# Editing a nanobody against antibiotic biosynthesis monooxygenase

Target, antibiotic biosynthesis monooxygenase: MIKVLIERVIAEGLEVPYEAAARNILQRAIQSPGYLFGESFIDMQRPNYRFVIVTWQNYHSWERWEQSPERRECLDAFAPLLLEEEKITLLEPL

Starting nanobody, numbered sequentially along the chain: QVQLVESGGGLVQAGGSLRLSCTASGYTSDIASMAWYRQAPGKERELVAAIQDSGTELYADSVKGRFTISRDNTKNTVSLQMDSLKPEDTAVYYCNAFIFQEGTFSFRLFWGQGTQVTVSS

Modelled complex:
Amino acid sequence: MIKVLIERVIAEGLEVPYEAAARNILQRAIQSPGYLFGESFIDMQRPNYRFVIVTWQNYHSWERWEQSPERRECLDAFAPLLLEEEKITLLEPL
Amino acid sequence: QVQLVESGGGLVQAGGSLRLSCTASGYTSDIASMAWYRQAPGKERELVAAIQDSGTELYADSVKGRFTISRDNTKNTVSLQMDSLKPEDTAVYYCNAFIFQEGTFSFRLFWGQGTQVTVSS
């Protein structure tokens, strides 16, 4: 089991279209083999700073999703809404 | 090394028009989307318009009906036609591009240096 922390900085005022696109990418990920769970978070002081923590069965399940044409299609939908490249951190239990 | 070069900025009276252009060079992979952002002094950089890999166009509410984004993939150029300009459109306009590198599914975000647009009343 691994966790993937995804951090995104959204252009101010684009939170609503971002949230729609972010729901779509999670809905598509749910159907991918090895997906387990996902949660979305907002920085309480900076609402354009967004965090997603997704849990995958293992690294290979995440890698298959990350490299999928389906994920690339989803990314195109919200990439113009980002001020910075998304930051992805892979985490495993101690 | 990827470079984005903007042109077409300048000084114009309210109600006038300008056409901005941005050309991407030095890339070896797919450009997924290109966009125009703007930043006025003391304000955050905001999306003005974007064109996605699919061809879908996005516009800020403040510019809908006045600005038109277009893309020429054969020249890797995105343009912004700005009509009915208002003083509140005064800002530095930045081009950006999302690029998927060959052999990976990672994307990179590149920004141009910006071009000044000043709309006088």

Every structure and outcome here is a computer prediction, not a laboratory measurement.

## Design 1: Q52N

Q52N, in CDR2, is predicted to be severely damaging. Q52 hydrogen bonds to the backbone of target A77, whereas with asparagine the nanobody has no reliable placement. The amide is kept but sits one carbon closer to the main chain, so reach may be the problem.

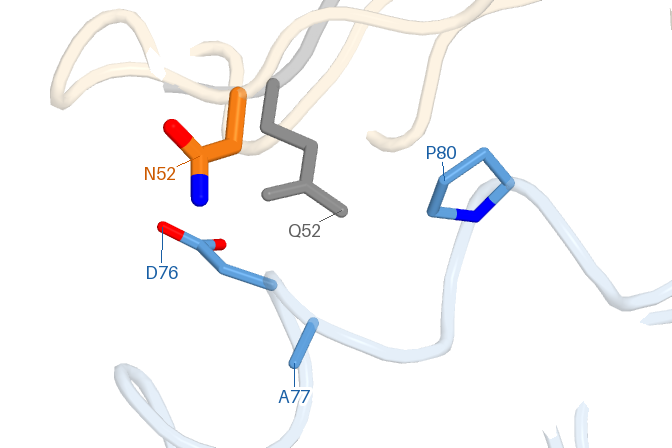
Q52N beside target D76, A77 and P80, with the old side chain gray, the new one orange and target residues blue. Only one of the repeated predictions is pictured each time, with dashes for its possible hydrogen bonds; only those that persist from model to model count as bonds in the text.

## Design 2: S33D/F100L/R108K

S33D/F100L/R108K is expected to be a far weaker binder, and its orientation is uncertain. In the parent sequence, CDR1's S33 grazes target D76, A79 and P80, while in CDR3, F100 rests on target R72 and R108 pairs with target E85. A carboxylate near target D76 could be repelled, though any of the edits might be responsible.

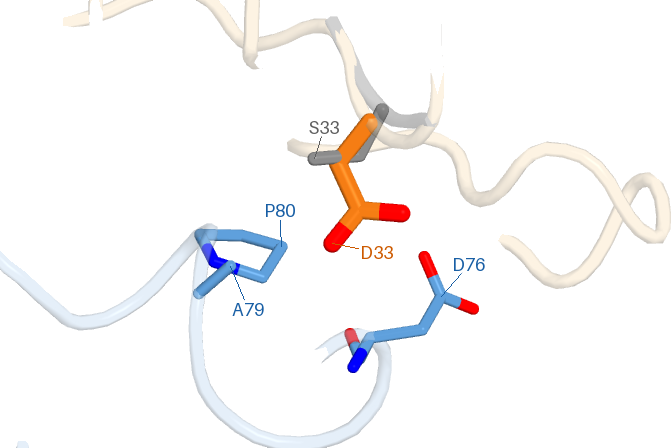
S33D laid onto the earlier pose, near target D76, A79 and P80.

## Design 3: F98L

F98L alone is predicted to impair binding sharply. The CDR3 ring at 98 lies against target A79, and leucine yields no dependable complex. Since both residues are hydrophobic, the ring's size and flat shape probably matter.

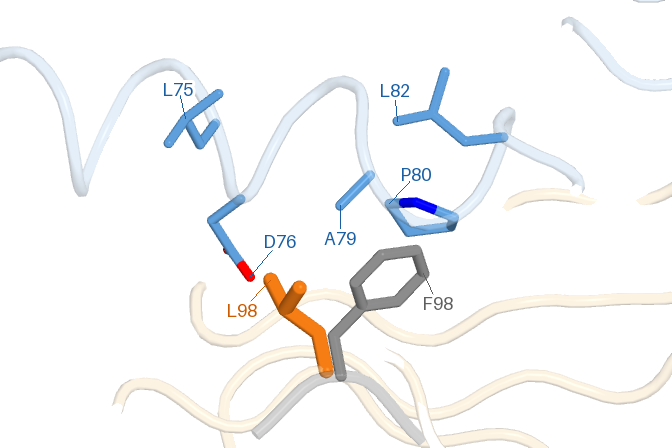
F98L with target L75, A79, P80 and L82.

## Design 4: S33N/F100I/F107L

For S33N/F100I/F107L, the predicted effect is strongly negative. The edits enlarge S33 and remove the CDR3 rings covering target R72 (F100) and L75 (F107). No clear binding mode emerges, perhaps because branched side chains cover this helix less well, but the edits cannot be separated.

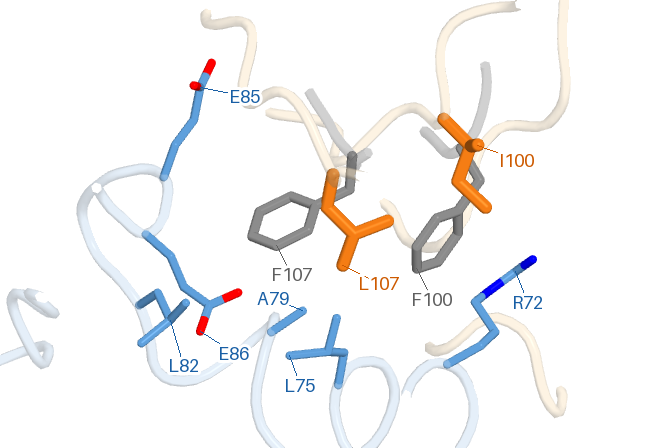
F107L and F100I near target R72, L75, E85 and E86.

## Design 5: Q52V/D53R/S54Y

The CDR2 edits Q52V/D53R/S54Y underperform in silico. Valine meets target P80 but gives up glutamine's hydrogen bond to the target A77 backbone. D53's backbone bond to target D76 goes, and the arginine brings like charge near target R72. Y54 only brushes target D76, as serine did. The starting sequence remains the parent.

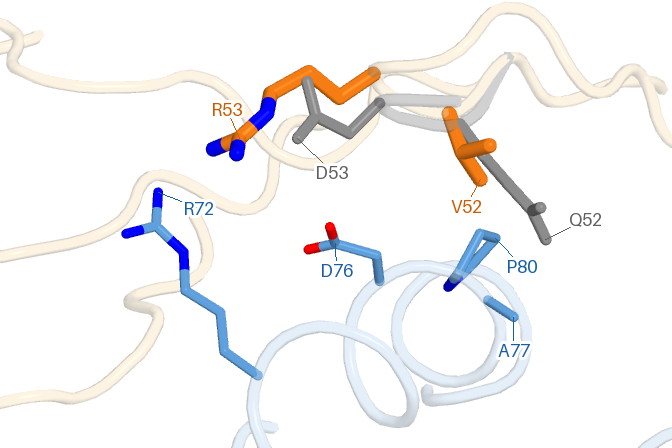
Q52V and D53R with target R72, D76, A77 and P80.

## Design 6: F105Y/F107Y

F105Y/F107Y, both in CDR3, is predicted to improve binding. F105 rested on target Q67; Y105 spreads across target Q67, S68, P69 and R72, and its backbone hydrogen bonds to Q67. Y107 keeps the contact with target L75, adds packing on E85 and E86, and hydrogen bonds to both backbone and side chain of E86. Binder Q52 also gains a bond to the target D76 backbone.

Tyrosine plausibly suits these partly polar surfaces because it keeps the ring and adds a hydroxyl. Both edits enter the parent sequence.

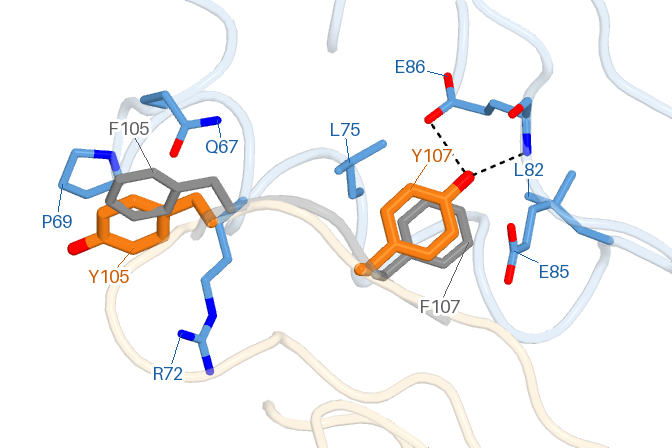
F107Y and F105Y with target Q67, P69, R72, L75, E85 and E86.

## Design 7: D53V/F100Y/Y105L

D53V/F100Y/Y105L is predicted to be highly damaging and leaves the docking unresolved. All three positions contact target R72 in the parent sequence, D53 through a salt bridge and the rings through packing. Disturbing them together may cost too much of the hold on that arginine.

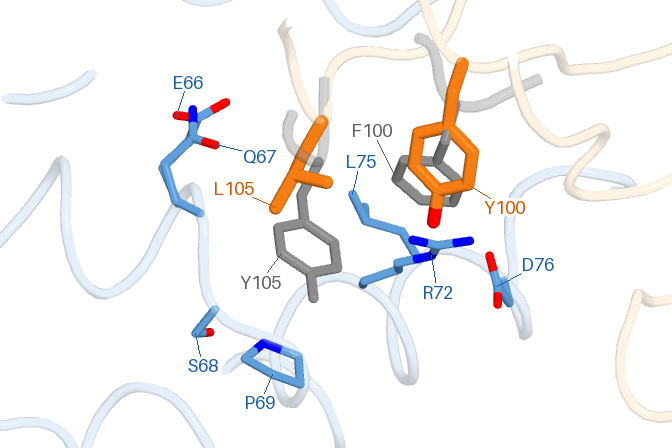
Y105L and F100Y with target Q67, P69, R72 and L75.

## Design 8: F100W/Y105N

F100W/Y105N underperforms badly in silico. W100 still lies on target R72, but N105 trades tyrosine's broad contact for a hydrogen bond to the target E66 backbone. Despite some new contacts elsewhere, the backbones of binder D53 and S54 release target D76, and Y107 loses its bond to the target E86 backbone. The missing ring at 105 is a plausible cause, though this design does not isolate it.

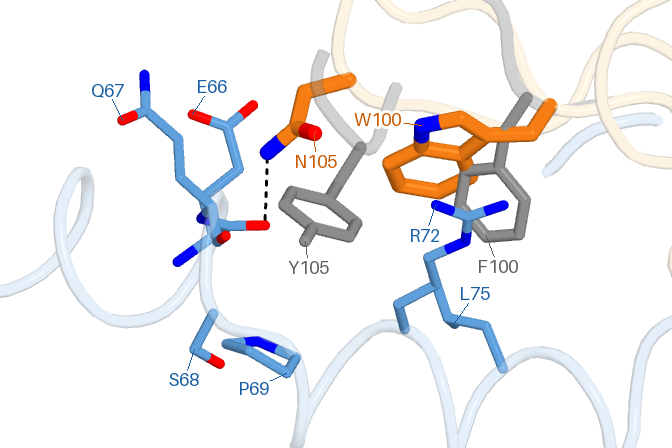
Y105N and F100W with target E66, Q67, P69 and R72.

## Design 9: D53Y/F100L/L109I

With D53Y/F100L/L109I, the nanobody is expected to be a much weaker binder, and it finds no settled position. D53's salt bridge and F100's ring, both at target R72, are removed together. The change at CDR3's L109, which rests on target E84 and bonds through its backbone to E85, is chemically milder, but its share is unknown.

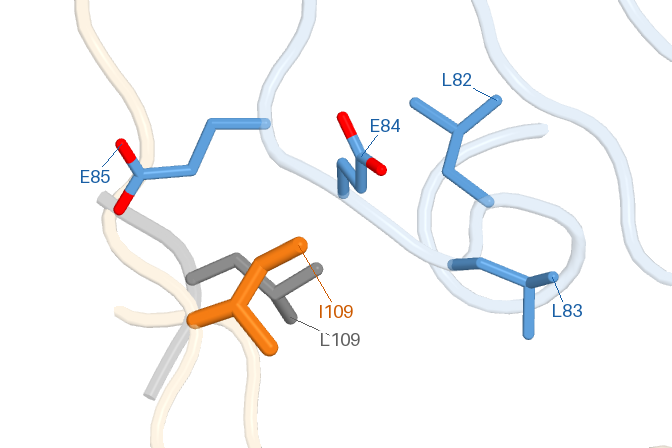
L109I beside target L82, L83, E84 and E85.

## Design 10: S33N/T104K/Y107D

S33N/T104K/Y107D is predicted to impair binding greatly. N33 gains hydrogen bonds to target D76 and packs on P80, while in CDR3, K104 loses threonine's glancing contact with target Q67. D107 replaces tyrosine's packing and bonds to target E86 with a backbone bond to target E85, and binder Q52 loses its hold on target D76 and A77. A short acid is probably a poor substitute for a ring beside these glutamates.

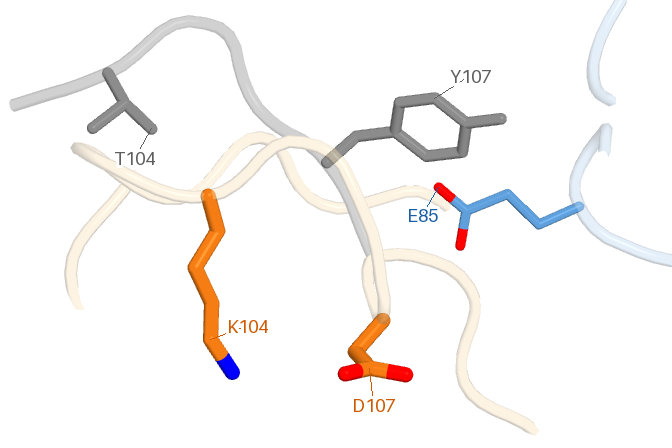
Y107D and T104K near target E85, with the old binder laid onto the new pose.

## Design 11: A32S/D53K/L109I

A32S/D53K/L109I outperforms the parent sequence in silico. In CDR1, serine turns a marginal contact with target D76 into a hydrogen bond. I109 keeps the backbone bond to target E85 and extends its packing from E84 to L82 and E85, and binder F100 now reaches target L75.

K53 makes no lasting contact, so D53's salt bridge to target R72 and backbone bond to D76 are evidently dispensable here. Binder A50, Q52 and S54 also lose contacts. The gains at 32 and 109 may outweigh these losses, and all three edits are carried forward.

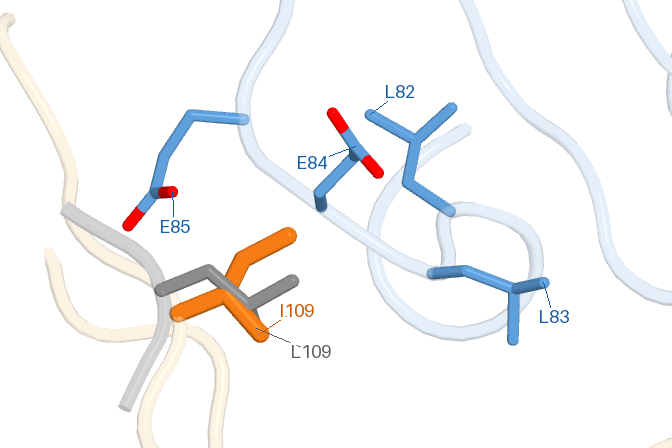
L109I with target L82, L83, E84 and E85.

## Design 12: Y105H

The predicted effect of Y105H is strongly negative. Tyrosine covers target Q67 through P69 and R72, whereas histidine merely skims target E66. Binder F100 also leaves target L75, and Y107 loses its bond to the target E86 backbone. A smaller, more polar ring seems unable to hold this end of the interface.

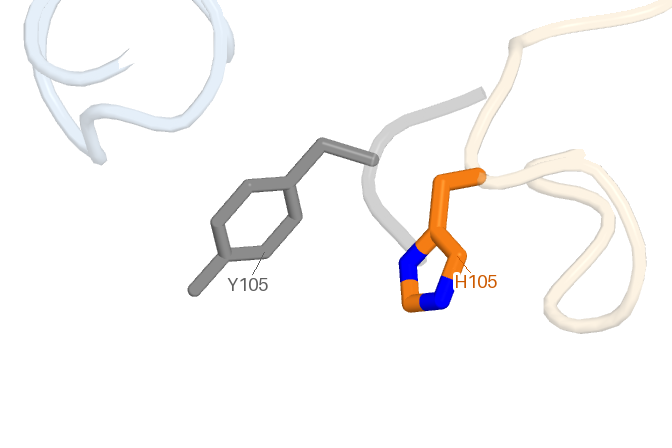
Y105H, with the old binder laid onto the new pose and no target residue close enough to draw.

## Design 13: D30A/S32A/Y107F

D30A/S32A/Y107F is expected to be a far weaker binder. Each edit strips a polar interaction: CDR1's D30 salt bridge to target R72, S32's hydrogen bond to target D76, and Y107's bonds to target E86. F107 still packs, on target L75, L82 and E85, which suggests that packing cannot make up for the combined loss.

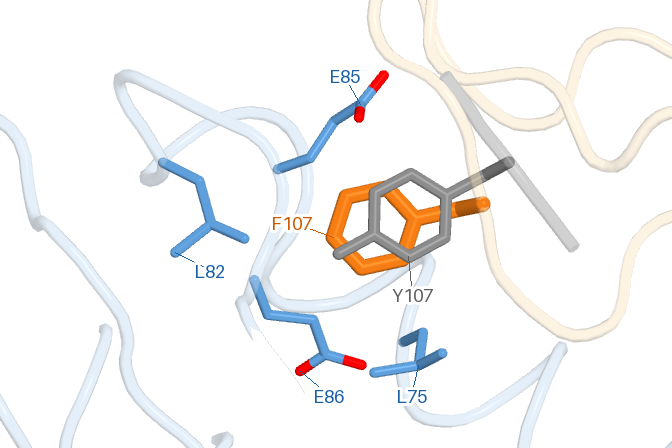
Y107F with target L75, L82, E85 and E86.

## Design 14: D30E/F98Y

D30E/F98Y is predicted to be damaging. The longer E30 keeps the charge but only grazes target R72, which now pairs with binder E102. Y98 adds contact with target P80 to that with A79 and bonds to the target L82 backbone. However, binder F100 comes off target L75, and Y105 slides from target S68 and P69 toward E66. The new contacts may come at the expense of fit elsewhere.

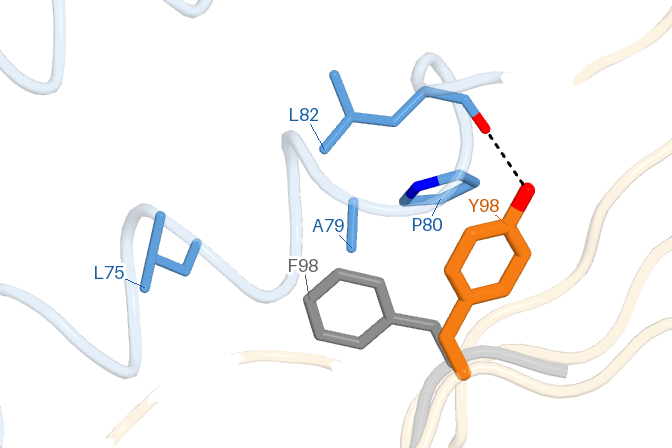
F98Y with target L75, A79, P80 and L82.

## Design 15: Y107R

Y107R alone underperforms by a wide margin in silico. Arginine might seem a natural partner for target E85 and E86, but it lies on target R72 and L75 instead, close to the like charge of R71. Tyrosine's bonds to target E86 vanish, and binder F100 and Y105 lose packing. With opposite charges flanking the site, a neutral ring seems the better match.

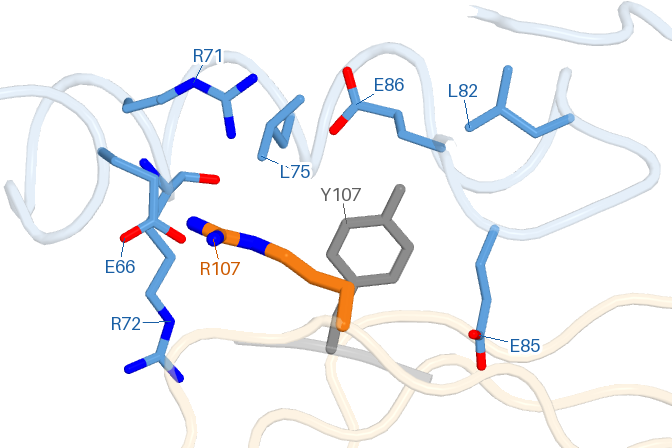
Y107R with target R71, R72, L75, E85 and E86.

## Design 16: F98R/F100E/R108G

F98R/F100E/R108G is predicted to impair binding severely, with no credible pose. Charged side chains replace the rings on target A79 (F98) and on R72 and L75 (F100), probably sacrificing nonpolar packing. R108 hardly meets target E85 in this parent sequence, though glycine could loosen CDR3.

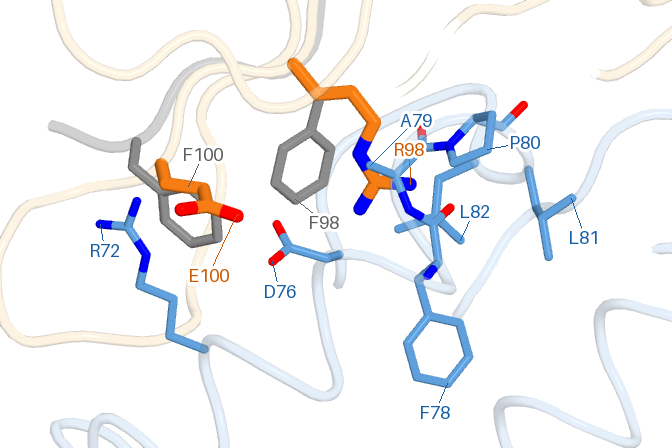
F98R and F100E laid onto the earlier pose, near target R72, D76, A79 and P80.

## Design 17: F100W

F100W is predicted to be advantageous and is kept. Tryptophan preserves phenylalanine's packing on target R72 and L75 and adds a hydrogen bond to target D76, presumably through the indole NH. This points to Y105N as the liability in design 8, although the parent sequence has changed since then.

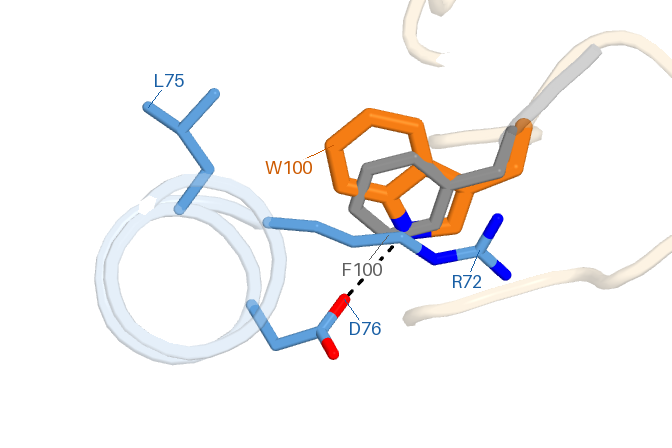
F100W with target R72, L75 and D76.

## What the predictions favor

Design 17 is the best overall. It carries A32S/D53K/F100W/F105Y/F107Y/L109I and is expected to be a much stronger binder than the start, with a confidently modelled interface.

Final sequence: QVQLVESGGGLVQAGGSLRLSCTASGYTSDISSMAWYRQAPGKERELVAAIQKSGTELYADSVKGRFTISRDNTKNTVSLQMDSLKPEDTAVYYCNAFIWQEGTYSYRIFWGQGTQVTVSS

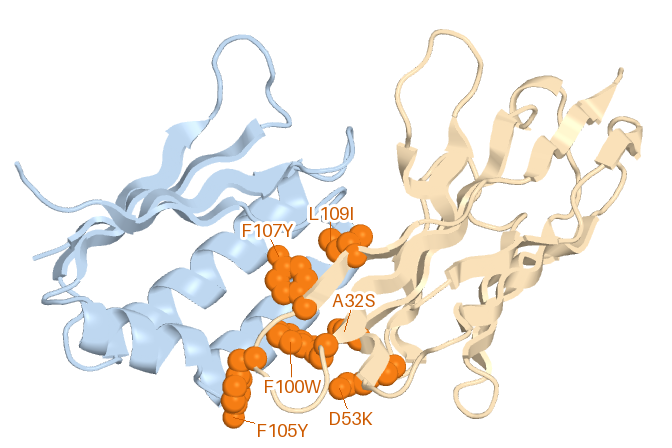
The final complex, target pale blue and binder pale orange, with side chains that differ from the start as orange spheres.

The predictions favor large CDR3 rings, with hydrogen-bond donors where target acids are in reach: phenylalanine at 98 on target A79, tryptophan at 100 across target R72, L75 and D76, tyrosine at 105 over target Q67 to P69, and tyrosine at 107 against target E85 and E86. Single edits support each of these choices.

Around the rings, the favored design has binder D30 pairing with target R72, a small hydroxyl at 32 for target D76, and Q52 reaching the target backbone. Hydrophobic I109 packs on target L82, E84 and E85, with R108 pairing with E85. Of these, only position 52 was tested alone. The unedited framework residues Y37, L47 and W111 cover target A11, L14 and L83.

The predictions argue against shortening Q52, shrinking the rings or replacing them with charged residues, and bringing positive charge up against target R71 and R72. They also caution against accepting a new hydrogen bond when the established packing slips to accommodate it.